Interviewer: How does a small protein grip a surface where exposed hydrocarbon lies beside charged side chains?

Designer: It has to cover the greasy parts while leaving the charges water or a partner. Here a minibinder faces that problem on the molybdopterin synthase sulfur carrier subunit from an unclassified Nitrososphaerota. Every structure and outcome we discuss is computed rather than measured.

Interviewer: The target is: MTLKVRTFAILREIVGKGQMTLELPRQNEGTTVADLRRRILELYPEIPARKIPFGIAVNAKIVDDKSIINDFDEIALLPPISGG

The starting binder is: MPEEDKGLNEEEVKRVIRILATRARKFVRILRMMMNGKFKTREDYLNEISKRDFTEEEREELIKNYSAKGLSRKIIELAERIDRLLRKLKRMQ

Here is the predicted structure of the unmutated complex.
Amino acid sequence: MTLKVRTFAILREIVGKGQMTLELPRQNEGTTVADLRRRILELYPEIPARKIPFGIAVNAKIVDDKSIINDFDEIALLPPISGG
Amino acid sequence: MPEEDKGLNEEEVKRVIRILATRARKFVRILRMMMNGKFKTREDYLNEISKRDFTEEEREELIKNYSAKGLSRKIIELAERIDRLLRKLKRMQ
Repeated sequence: MTLKVRTFAILREIVGKGQMTLELPRQNEGTTVADLRRRILELYPEIPARKIPFGIAVNAKIVDDKSIINDFDEIALLPPISGG
Repeated sequence: MPEEDKGLNEEEVKRVIRILATRARKFVRILRMMMNGKFKTREDYLNEISKRDFTEEEREELIKNYSAKGLSRKIIELAERIDRLLRKLKRMQ
């Protein structure tokens, strides 16, 4: 499964660019936002090490971790301003 | 870059970042209530907005964006503007 991921502020600095392509394993029961979050934390250990929270938007809608994601969904990682 | 952000000095950029960040946090709080089913009717939503410390501009945006998708889009726009201002601030330093 292939996703386009936008980053902002501190997350853009950690990732090194404002947008990336991310590959996720496809899950039999559907790939979730939680699966995406876990993968991001694996790829960028500085994020959990610095305890940087972030929200996730799928196709311009902020969603919870239970939400299903599909191939080529547009993802935005929303740094601390979304942690409210 | 929005036209109103052009020509700002360093202190003005910092001030605008603080204002926008506060606004985004307040909007996220409302979005979380909306996603949790707190607003059964539009009137419930309007009543909640009236109780809280929002500027007139903020109230207009919340009223205009009475939906999870609409409010999400506005929060993302705020994040984009804050990111641009943070990059501008770095260049000034």

Each step alters the incumbent, the best binder so far. What does I76A+E80V+K90M do in helix 4?

Designer: It ranks far lower, with no reliable pose. Binder I76 originally lies against target A60 and L78, while E80 and K90 form salt bridges with target R6 and E13. Both bulk and charge are removed, so no single substitution can be blamed.

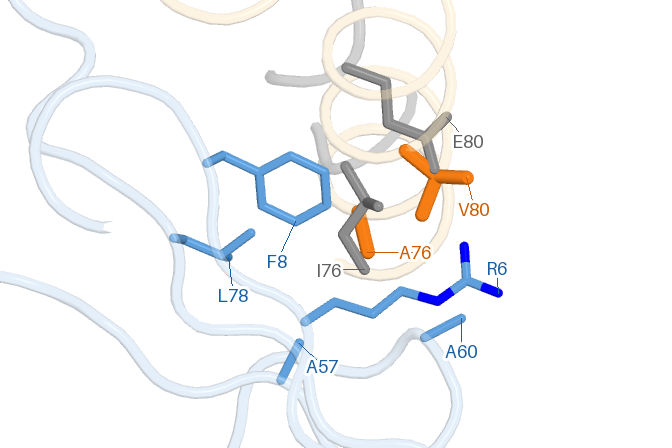
I76A and E80V near target R6, F8, A60 and L78, with old side chains gray, new ones orange and target residues blue. These views use one predicted model apiece and draw its polar contacts as dashes; the text follows the consensus of the predictions, so the two can differ.

Interviewer: And A21F+E80F, spanning helices 1 and 4?

Designer: Predicted binding is reduced. Binder position 21 shifts from target I81 to P80. The ring at 80 still meets target R6 and F8 but cannot form the salt bridge, which may be part of the cost.

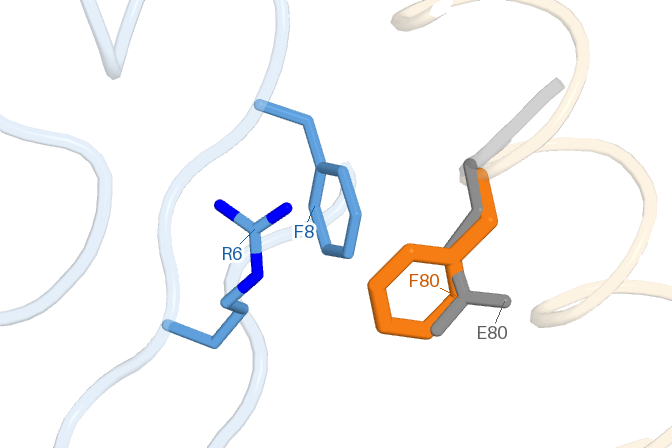
E80F beside target R6 and F8.

Interviewer: What about R25F in helix 1?

Designer: It is strongly disfavored by the calculation, and the binder finds no dependable placement. The arginine only grazes target I81 and G84, so its contacts don't explain such a drop.

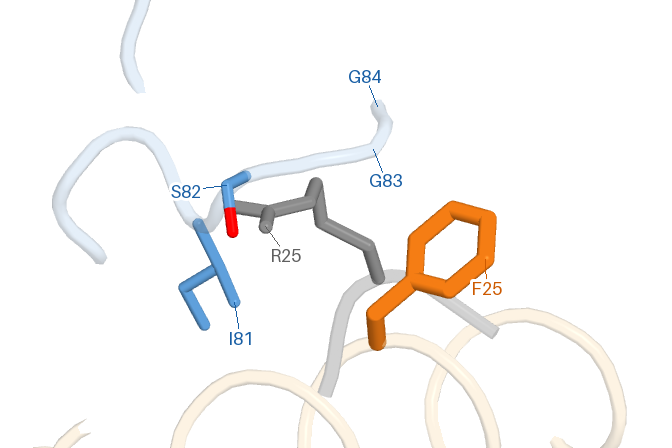
R25F near target I81 through G84.

Interviewer: How does M35F fare, farther along that helix?

Designer: It ranks much lower. The methionine rests on target V63, whereas the phenylalanine meets I62 instead. A flexible chain may fit here better than a rigid ring.

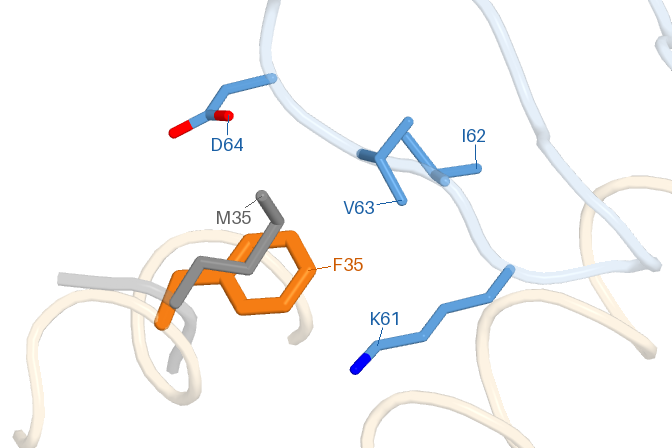
M35F beside target K61 through D64.

Interviewer: What happens with E80Q?

Designer: This is computed to be unfavorable. Glutamine keeps the contact with target F8 but loses both packing and salt bridge with R6. Since it resembles glutamate in size, the negative charge probably matters.

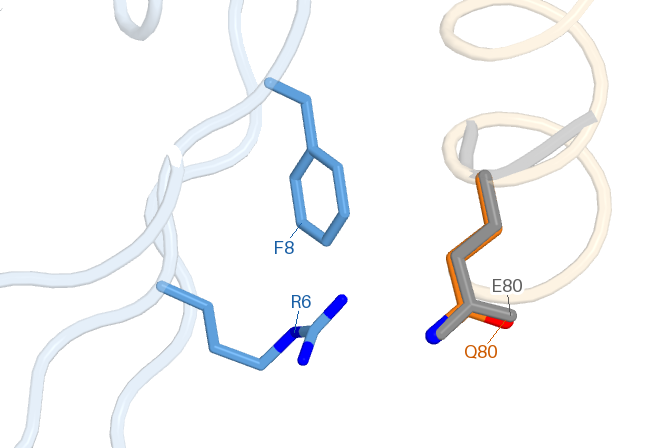
E80Q with target R6 and F8.

Interviewer: And L31N+M35K+D83S?

Designer: Predicted binding is greatly reduced, and the pose becomes uncertain. In the incumbent, L31 and M35 cover target I62 and V63. Binder D83 touches target F8, hydrogen-bonds to the A9 backbone and pairs with R12. Polar groups likely suit that greasy loop poorly, but the aspartate's loss could matter as much.

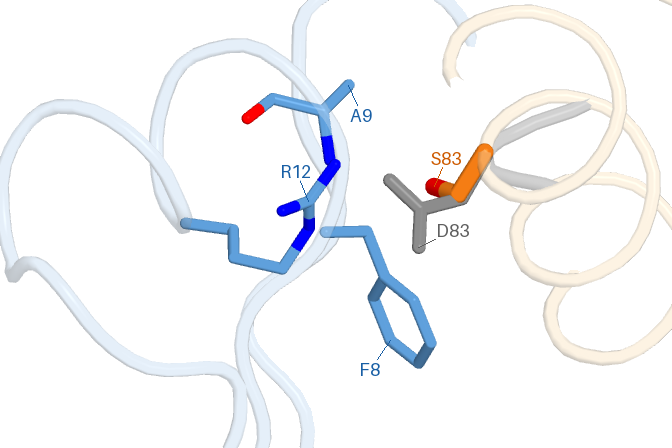
D83S near target F8, A9 and R12, with the variant overlaid on the earlier design's pose.

Interviewer: What does A24L do in helix 1?

Designer: It ranks lower. Alanine sits against target I81, yet the larger leucine only brushes it. I infer that there is little room for bulk.

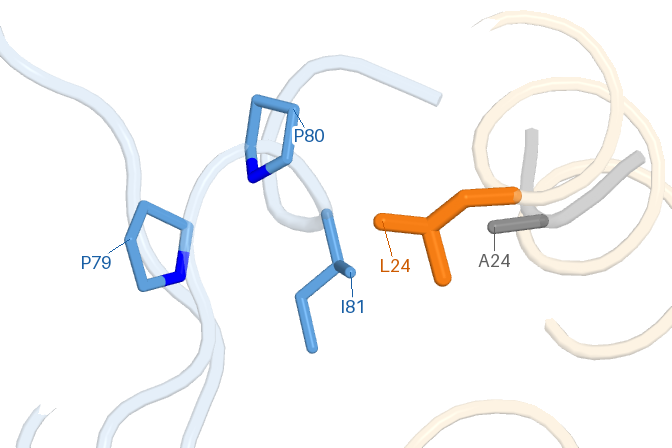
A24L beside target P79, P80 and I81.

Interviewer: How about A21D+R25Y?

Designer: The pair is predicted to be damaging. The aspartate keeps target I81 and adds packing and a backbone hydrogen bond with target S82. The tyrosine skims G84 and loses the arginine's faint touch on I81. These contacts leave the decline unexplained.

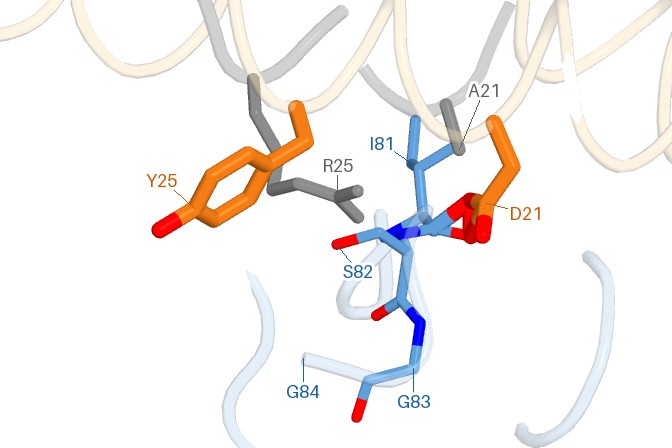
A21D and R25Y near target I81 through G84.

Interviewer: And R73N in helix 4?

Designer: The calculation disfavors it. Either side chain just grazes target A60, but binder I82 loses its contact with target I81. That could reflect a small shift in how the helix sits.

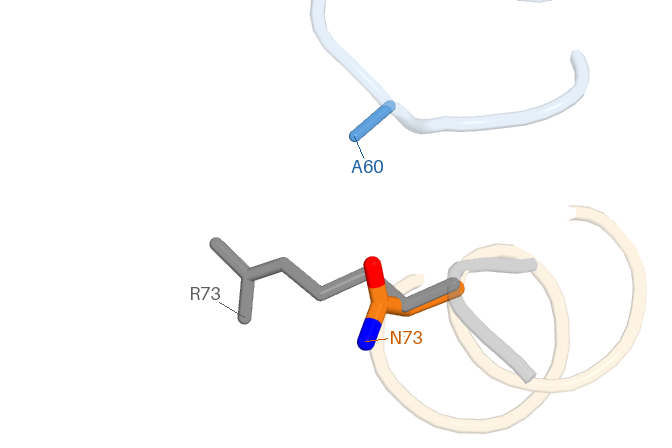
R73N beside target A60.

Interviewer: What comes of R87E?

Designer: It ranks lower. The original arginine lies against target R12, two positive charges together, and glutamate turns that into a salt bridge while keeping the packing. The contacts would suggest a gain, so they don't account for this result.

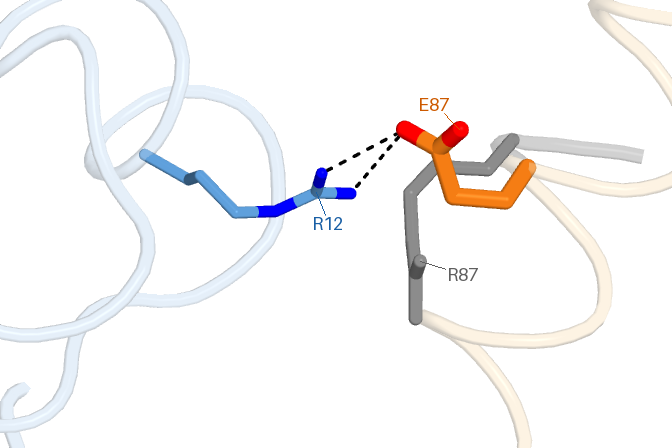
R87E facing target R12.

Interviewer: What about G70L?

Designer: Predicted binding is essentially unchanged. Neither residue makes lasting contact with the target, so the added hydrocarbon probably has nothing to cover. The starting design remains the incumbent.

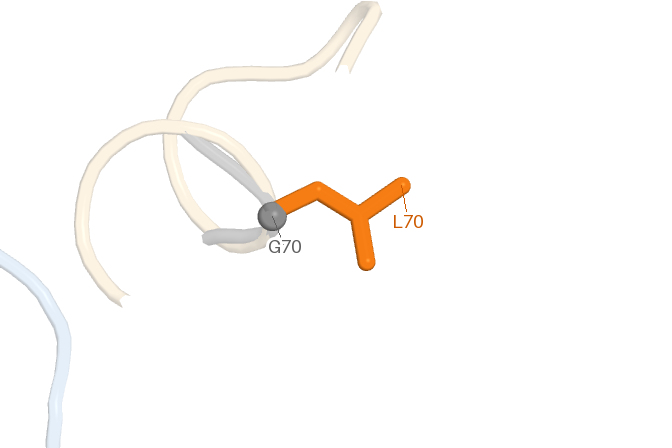
G70L, with no target residue near enough to be drawn.

Interviewer: And R73K+R87Q?

Designer: This ranks higher and becomes the incumbent. Lysine settles against target A60, which arginine only grazed, and binder K69 gains contact there too. Glutamine stays against target R12 without the like charge. Relieving repulsion may help, but R87E also relieves it and ranks lower, and neither substitution here is tested alone.

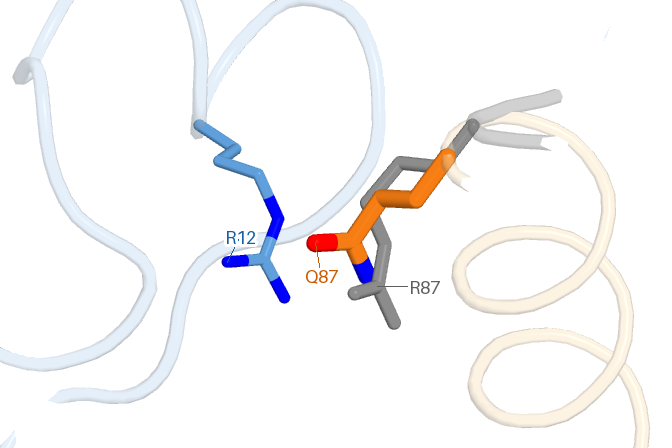
R87Q beside target R12.

Interviewer: On that background, what does R18F+I76S do?

Designer: It is computed to be highly unfavorable, leaving no trustworthy pose. In the incumbent, R18 rests on target G83, and I76 covers target A57, A60 and L78. Serine would leave that nonpolar patch poorly filled, which fits the step containing I76A, though both steps include other substitutions.

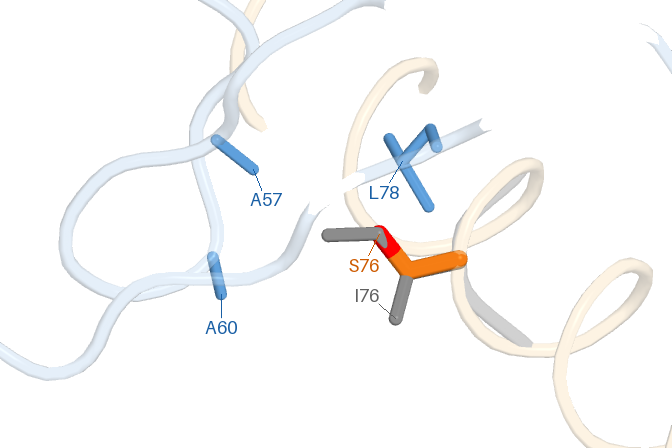
I76S near target A57, A60 and L78, with the variant overlaid on the earlier design's pose.

Interviewer: How does A21F+I75L+E80Y fare?

Designer: It ranks below the incumbent. Position 21 trades target I81 for a glancing touch on P80, while leucine at 75 keeps target I62. Tyrosine at 80 lies against target R6 and F8, with a hydrogen bond to R6 replacing the salt bridge. That exchange may cost something, as E80Q suggests.

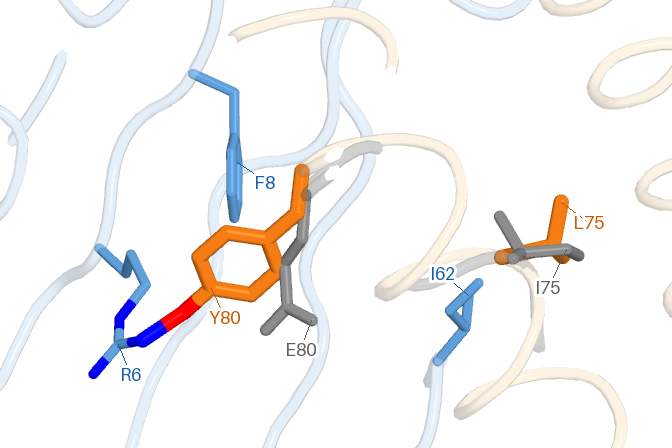
E80Y and I75L with target R6, F8 and I62.

Interviewer: And A68R+K69T+A79Y in helix 4?

Designer: Predicted binding is improved, and all three carry forward. Alanine at 79 hardly reaches the target, but tyrosine contacts target F8, L78, P79 and I81 and hydrogen-bonds to the P79 backbone. Binder R68 presses against target K61 despite their like charges. T69 gives up the lysine's hydrogen bond to the target N59 backbone and most of its packing. Binder K73, I76 and D83 each lose a contact too. The tyrosine plausibly outweighs these losses by filling a hydrophobic hollow, but its effect isn't isolated.

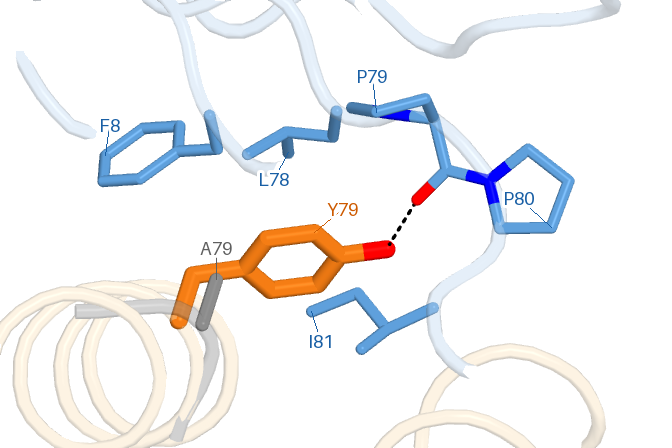
A79Y among target F8, L78, P79, P80 and I81.

Interviewer: What does V28M do in helix 1?

Designer: It is predicted to be advantageous, giving a new incumbent. Valine has no consistent target contact, whereas methionine reaches both target I62 and L78. Binder K73 also regains target A60. The longer, flexible chain seems to fill space between two nonpolar residues.

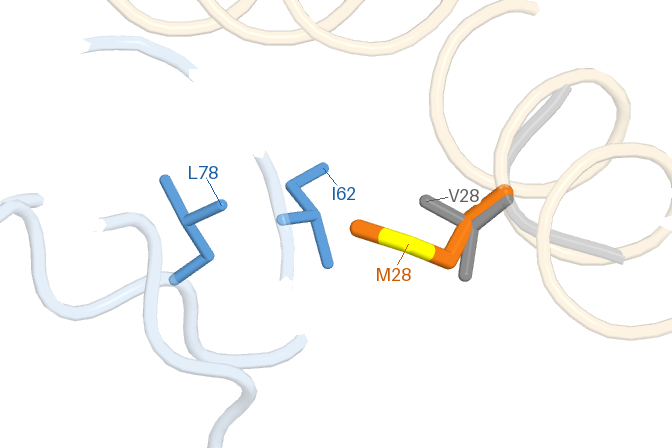
V28M with target I62 and L78.

Interviewer: And I17T+E80S+I82F?

Designer: That ranks far lower, with no credible pose. In the incumbent, I17 makes no persistent target contact, E80 pairs with target R6, and I82 lies against target I81. Losing the salt bridge probably contributes, though the other substitutions may too.

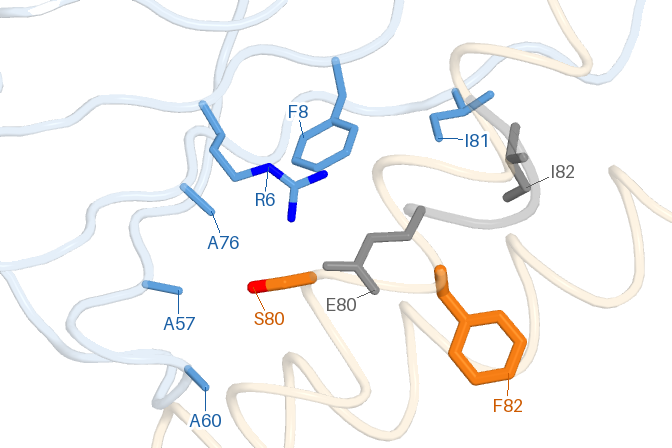
E80S and I82F near target R6, F8 and I81, with the variant overlaid on the earlier design's pose.

Interviewer: Which design comes out best overall?

Designer: The one carrying V28M+A68R+K69T+R73K+A79Y+R87Q. It ranks far higher than the start, and its interface is predicted with confidence.

Its sequence is: MPEEDKGLNEEEVKRVIRILATRARKFMRILRMMMNGKFKTREDYLNEISKRDFTEEEREELIKNYSRTGLSKKIIELYERIDRLLQKLKRMQ

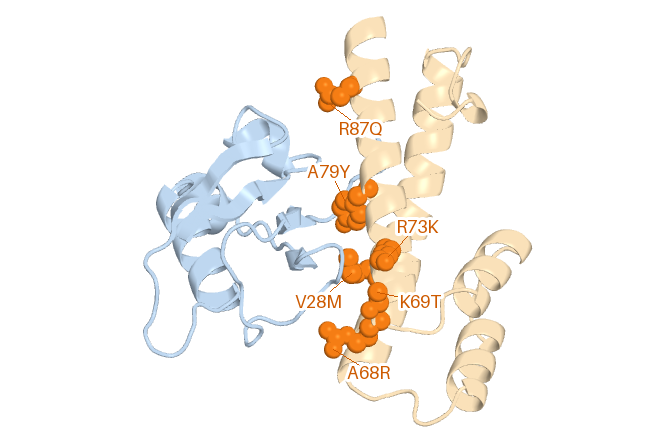
The final complex, with the target pale blue, the binder pale orange and side chains that differ from the start as orange spheres.

Interviewer: So what does this target want from a binder?

Designer: The predictions favor fitted nonpolar side chains with polar partners alongside. Binder M28, L31, M35 and I75 gather around target I62, whose backbone hydrogen-bonds with binder S72 and R68. Binder I76 and K73 cover target A60, and A21 and I82 meet target I81. The best design has tyrosine at 79, spanning target F8, L78 and I81, though the clearest single gain is methionine at 28.

For the target's arginines, the calculation favors glutamate at binder 80 against R6, and the best design keeps D83 and neutral Q87 against R12. It disfavors leucine at 24, phenylalanine at 25 or 35, asparagine at 73 and glutamate at 87. Shrinking 76 or changing 21 also looks risky, though the evidence comes only from combined substitutions. Extra bulk is favored where it appears to fill a real gap, and a new salt bridge alone does not ensure better predicted binding.